# A nanobody against a phosphopantetheine-binding protein

A charged glutamate stands out on one helix of the target, beside a stretch of small alanines and bulky tryptophans. The target is a phosphopantetheine-binding protein from Nostocales, possibly just one domain of it.

Target: MKNKNLEAIQAWFISYIADLLEIEPAQIDIHKSFDSYGLDSVSAITVVGDLEDWLGFSIPSEIVYKYPSIEALSQHLAQNNGSTDP

Starting nanobody: QVQLQESGGGLVQAGGSLRLSCAASGSTSSPLYTGWYRQAPGKQRELLASIDIGGGTRYADSVKDRFTISRDNAKNTVYLQINSLKPEDTAVYYCNSLRAARGPGIDEYWGQGTQVTVSS

The predicted pose of the binder on its target:
Amino acid sequence: MKNKNLEAIQAWFISYIADLLEIEPAQIDIHKSFDSYGLDSVSAITVVGDLEDWLGFSIPSEIVYKYPSIEALSQHLAQNNGSTDP
Amino acid sequence: QVQLQESGGGLVQAGGSLRLSCAASGSTSSPLYTGWYRQAPGKQRELLASIDIGGGTRYADSVKDRFTISRDNAKNTVYLQINSLKPEDTAVYYCNSLRAARGPGIDEYWGQGTQVTVSS
Repeated sequence: MKNKNLEAIQAWFISYIADLLEIEPAQIDIHKSFDSYGLDSVSAITVVGDLEDWLGFSIPSEIVYKYPSIEALSQHLAQNNGSTDP
Repeated sequence: QVQLQESGGGLVQAGGSLRLSCAASGSTSSPLYTGWYRQAPGKQRELLASIDIGGGTRYADSVKDRFTISRDNAKNTVYLQINSLKPEDTAVYYCNSLRAARGPGIDEYWGQGTQVTVSS
């Protein structure tokens, strides 16, 4: 089973968001909401698509509104162990 | 290519302390995450403590009163102070780091492990 754990998912987000915003990874606060970084809805869709590709399973695009920070979303995804229905 | 080297293990009497070190070589960048794990014979590897690139720390409940993770970025080294050691802490201790990949995703690195043996 190639499930990503919480730490890997958080690291992925930190690296991805820092690159997207062109800031240092250390400036990412995993507790802040995605919209506080100034990410628009188009960027959110792109992030989820790339996350799906990396994780290897489908994720509902609205998940970022339900779990609106790196910490919350990563915890949710790690707890589900890839058991998200298509 | 990043390499991780653990050190600081050994034989210690119950109640004693050790400081474990995880030194990284082969990269100038900071890791996104460094974690300390242990594995006793016949058991699954368990996460003990971690520190992220922003300095946030997490601890397993079983060790949070006795173990402390810290980081020296200038030396590319992460430490685990392990105090009030008990015989049940006997295990191989491993460090793990997660780093940005050149492409999408992350790269994962493990050290070879350092043995900690706690005598009663």

Structures and binding changes alike are computed, not measured, and reflect how a predictive model judges each variant's interface. Numbering is sequential along each chain.

That glutamate, target E7, starts in a salt bridge with binder R58, with binder Y33 and L98 also against it. Each variant is built on, and compared with, the best design so far.

## The glutamate and the helical face

Q: What does R58I do in the binder's CDR2?

A: It ranks lower. Isoleucine cannot replace arginine's salt bridge to target E7, a likely reason, and the model finds no convincing arrangement for the complex.

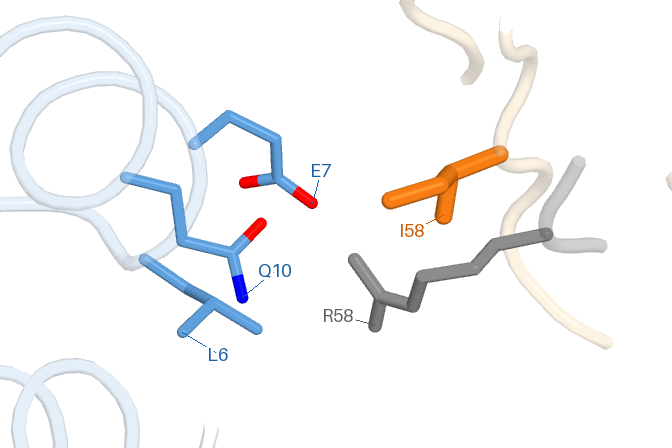
R58I near target L6, E7 and Q10, with the old side chain gray, the new one orange and target residues blue. Only one of the repeated predictions is pictured each time, with dashes for its possible hydrogen bonds; the discussion ignores those that don't recur across predictions.

Q: How does G105L fare in CDR3?

A: Predicted binding is sharply reduced. The glycine only grazes target W12 and W54, and with leucine the docking becomes uncertain. The loop may need glycine's small size or backbone freedom.

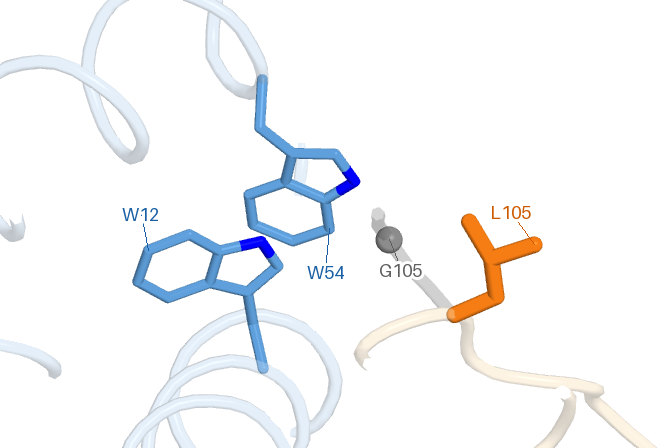
G105L beside target W12 and W54.

Q: And A100L, in the same loop?

A: This ranks far worse. Alanine lightly brushes target S15, while the leucine variant has no reliable placement. Light contact need not mean room for more.

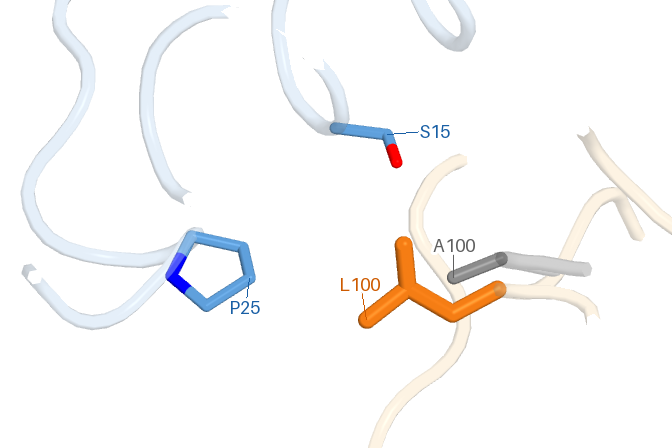
A100L with target S15 and P25.

Q: What follows from Y33R, I53W and I106M together?

A: The predicted effect is strongly negative. Binder Y33 lay against target E7, I53 against target P25 and A26, and I106 against target A11, W12 and W54. No dependable complex emerges, and the blame cannot be divided.

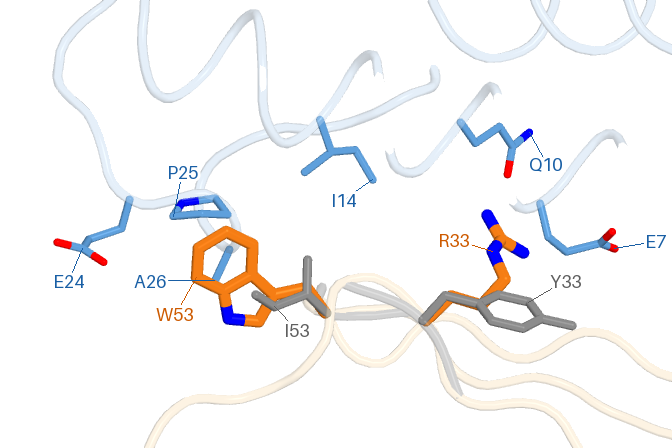
I53W and Y33R, laid onto the earlier design's pose, near target E7, P25 and A26.

Q: How does L32W affect CDR1?

A: It is predicted to destabilize the complex greatly. Leucine nestles against target A11, S15 and P25. Tryptophan leaves the docking unresolved, perhaps because its broad ring fits that surface poorly.

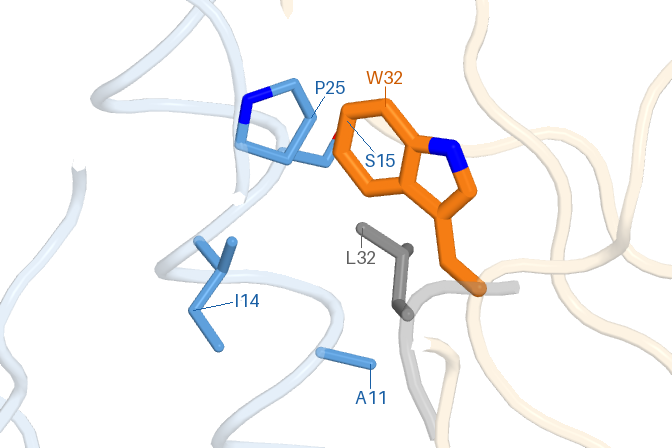
L32W among target A11, I14, S15 and P25.

Q: What about L32Y with L98D and A100G?

A: The variant ranks far lower, and its placement is doubtful. It alters the L32 contacts just described, trims the methyl near target S15, and replaces a leucine lying on target E7, A8 and A11. Aspartate could repel that glutamate, but no change is isolated.

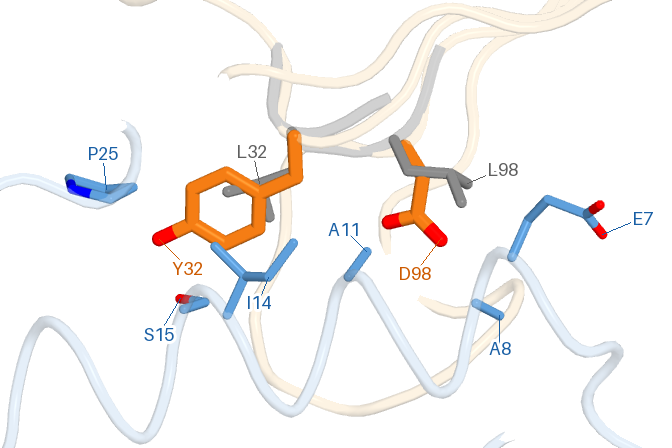
L32Y and L98D, laid onto the earlier design's pose, near target E7, A8, A11 and P25.

## CDR3 and the neighboring loops

Q: What happens with G54R, R102K and I106V?

A: Predicted binding is improved, and all three are carried forward. Binder V106 keeps target W12 and W54 but releases A11. Binder R54 skims target I14, A26 and I28, where glycine skimmed only A26, and K102 brushes target D19, where arginine had no lasting contact.

The nanobody also shifts. Backbone hydrogen bonds now link its A101 to target S15 and its G103 to target D19, while its P104 meets target D50 and its I53 leaves target P25. This reseating may explain the gain, though no single change can claim it.

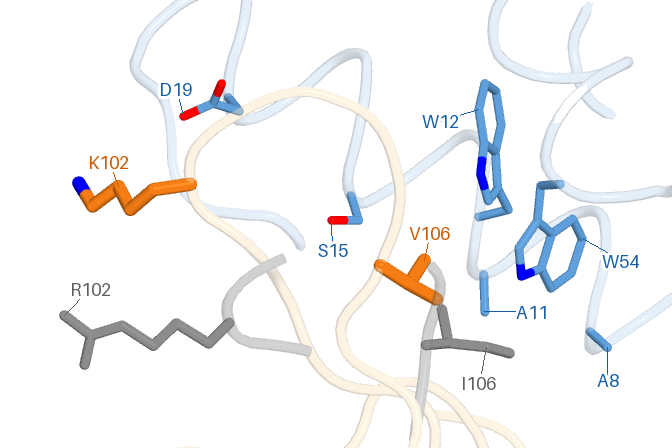
I106V and R102K with target W12, S15, D19 and W54.

Q: What does Y33F do to CDR1?

A: It ranks higher and joins the best design so far. Tyrosine contacted target E7 and A8; phenylalanine, lacking the hydroxyl, contacts E7, Q10 and A11. The less polar ring may settle better on the helix, even though binder G103 loses its bond to target D19 and binder P104 leaves target D50.

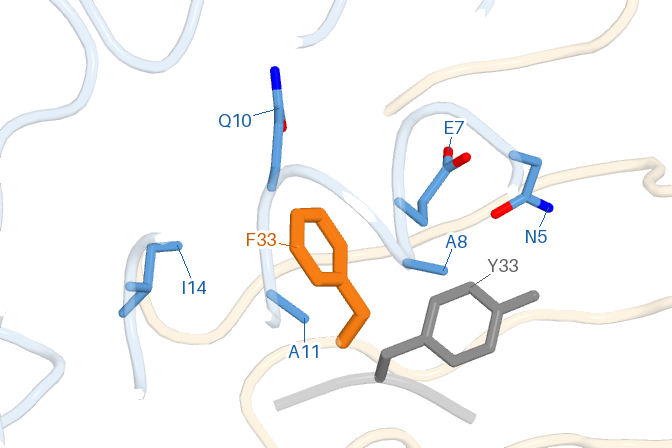
Y33F with target E7, A8, Q10 and A11.

Q: Next door, how does L32F fare?

A: Much worse, by prediction. Leucine rests on target A11 and P25, and the phenylalanine variant cannot be placed with confidence. Both are hydrophobic, so shape probably matters.

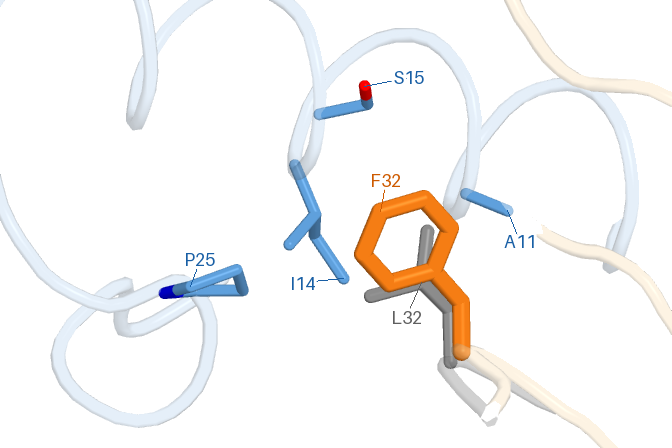
L32F near target A11, I14, S15 and P25.

Q: What comes of L32V, F33R and I53Y?

A: They rank far lower, with no trustworthy docking. Binder L32 covered target A11 and P25, F33 covered target E7, Q10 and A11, and I53 met target A26. Arginine near a glutamate looks attractive, but any benefit is hidden in this combination.

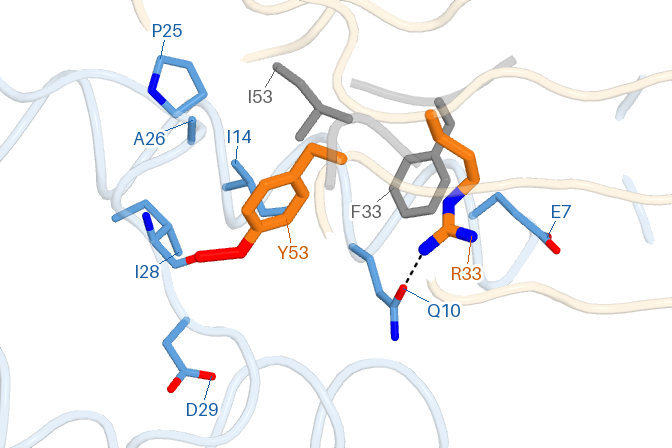
F33R and I53Y near target E7, Q10, P25 and A26.

Q: What does L32W do in the present background?

A: The predicted effect is again strongly negative. Leucine's fit against target A11 and P25 gives way to an uncertain complex, so the intervening changes do not appear to make room for tryptophan.

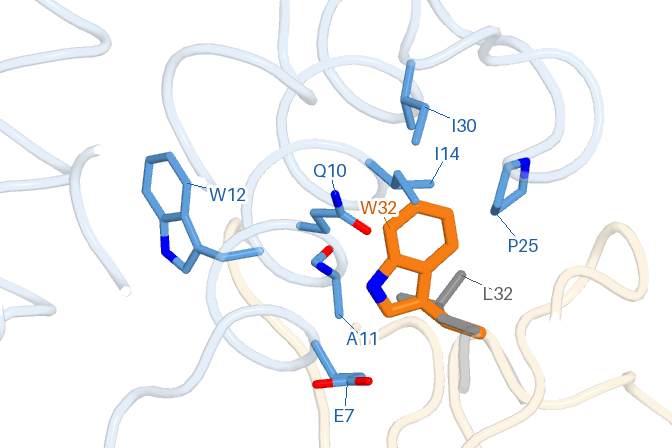
L32W, laid onto the earlier design's pose, near target A11, I14 and P25.

Q: How about L32F, F33N and S50A?

A: Predicted binding falls steeply, and no clear arrangement remains. Asparagine removes the ring lying along the target helix, and alanine removes the hydroxyl that bonds binder S50 to target E7. L32F is very costly alone, so we learn little about the other two.

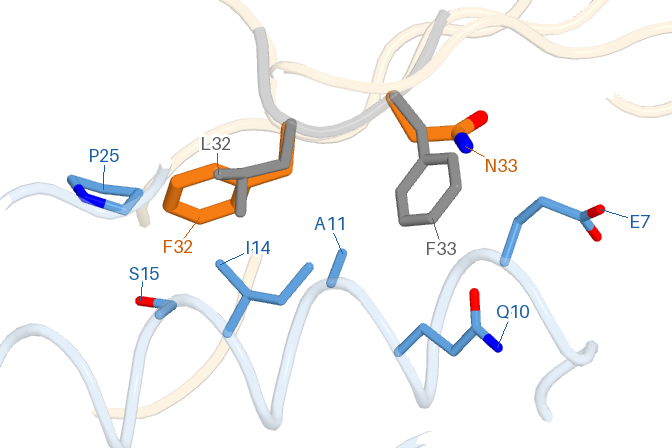
L32F and F33N near target E7, Q10, A11 and P25.

## CDR2 and the flanks of CDR3

Q: What do R58W, A100V and A101Q produce?

A: A variant that ranks far worse and lacks a credible placement. Binder R58 lay against target L6 and paired with E7, while both alanines grazed target S15. Lost charge or added bulk could be responsible.

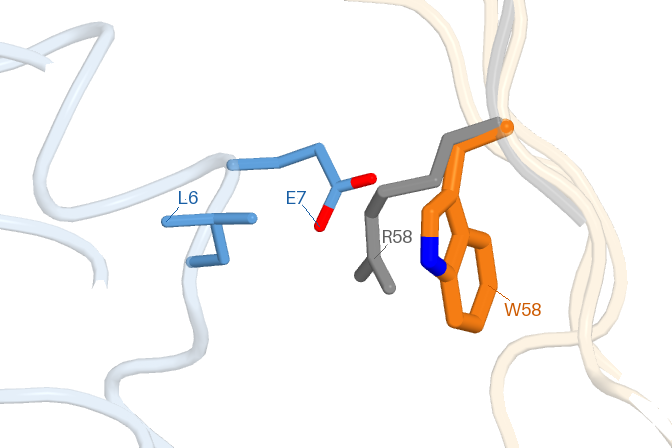
R58W, laid onto the earlier design's pose, beside target L6 and E7.

Q: What is the effect of E108W in CDR3?

A: It is predicted to destabilize the complex severely. The glutamate has no persistent target contact at this stage, yet tryptophan makes the docking unreliable. The contacts do not explain this.

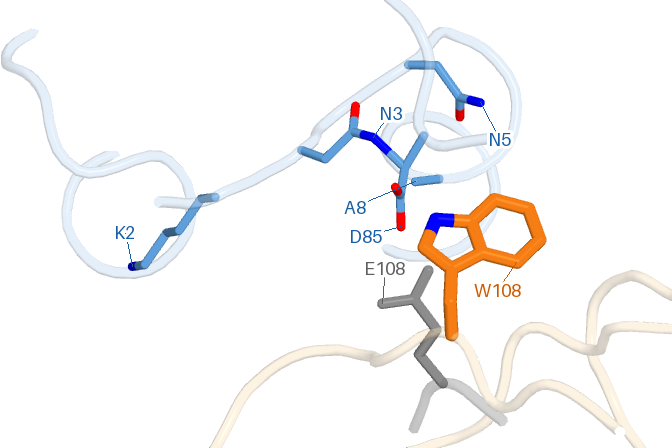
E108W near target K2, N3, N5 and A8.

Q: What happens with I53G in CDR2?

A: The variant ranks better and becomes the best design so far. Isoleucine touched target A26, whereas glycine makes no steady contact, and the nanobody shifts. Binder L32 trades target P25 for I14, and binder F33 trades target Q10 and A11 for N5 and A8. Removing the side chain may free CDR1 to seat more favorably.

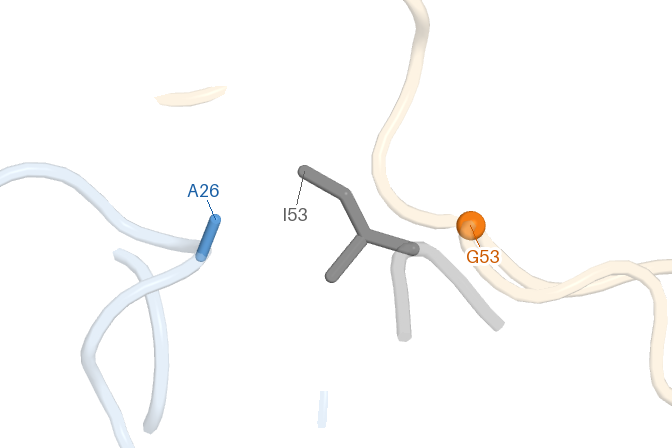
I53G beside target A26.

Q: How does L98Y fare in CDR3?

A: Predicted binding is greatly reduced. Leucine lies against target A8, A11 and W54, while the tyrosine variant finds no assured position. Its longer, rigid ring may crowd the helix.

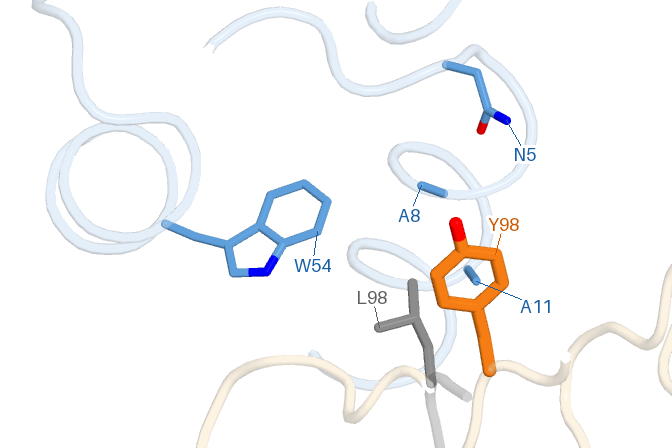
L98Y with target N5, A8, A11 and W54.

Q: What does R58N do?

A: It ranks lower. Arginine contacted target N5 and formed a salt bridge with E7; asparagine still touches E7 but cannot pair charges. Binder Y37 gains contact with target N3, and binder L98 loses target A11. As with isoleucine, the missing charge is a plausible cause.

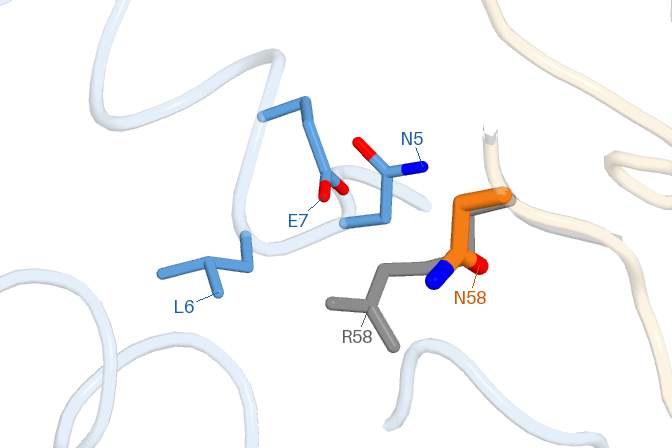
R58N with target N5, L6 and E7.

Q: And D52R, in the same loop?

A: The predicted effect is strongly negative. Binder D52 sits against target E7 despite their like charges, so reversal sounds helpful, yet the complex becomes uncertain. Arginine may be too long here, or aspartate may support the loop's shape.

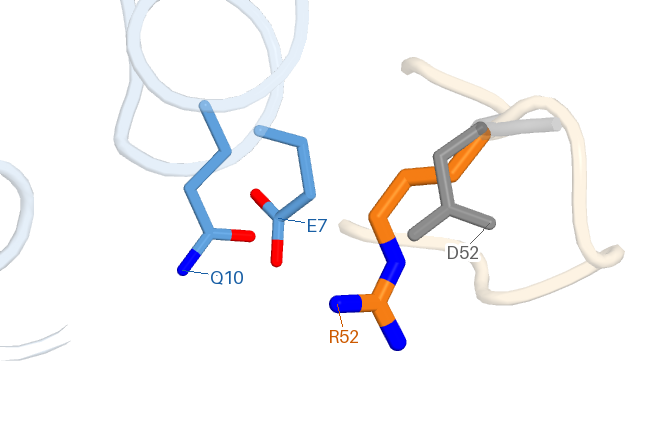
D52R, laid onto the earlier design's pose, near target E7 and Q10.

## The interface as a whole

The best design overall carries Y33F, I53G, G54R, R102K and I106V. It ranks far higher than the start, and its predicted interface is moderately confident.

Final nanobody: QVQLQESGGGLVQAGGSLRLSCAASGSTSSPLFTGWYRQAPGKQRELLASIDGRGGTRYADSVKDRFTISRDNAKNTVYLQINSLKPEDTAVYYCNSLRAAKGPGVDEYWGQGTQVTVSS

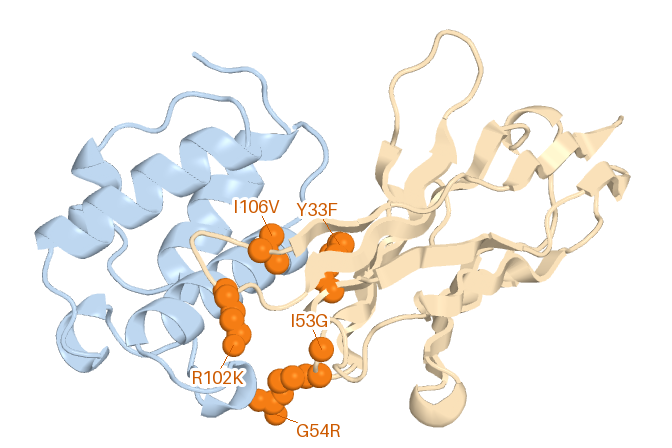
The whole final complex, with the target pale blue, the binder pale orange and side chains that differ from the start as orange spheres.

Along the target helix, the predictions favor hydrophobic side chains of particular shapes: binder L32 against target A11, I14 and S15, binder F33 against target N5, E7 and A8, and binder L98 against target A8, A11 and W54. They also favor arginine at binder 58, paired with target E7, and glycine over isoleucine at 53.

In the modelled CDR3, V106 covers target W12, S15 and W54, backbone hydrogen bonds reach target S15 and D19, and E108 now forms a salt bridge with target K4. Binder Y37 and S50 add hydrogen bonds to target N3 and N5.

The predictions argue against aromatic rings at binder 32 and 98, leucine in place of the small A100 and G105, tryptophan at 108 and arginine at 52. They favor a close fit over added bulk, with the salt bridge to target E7 preserved.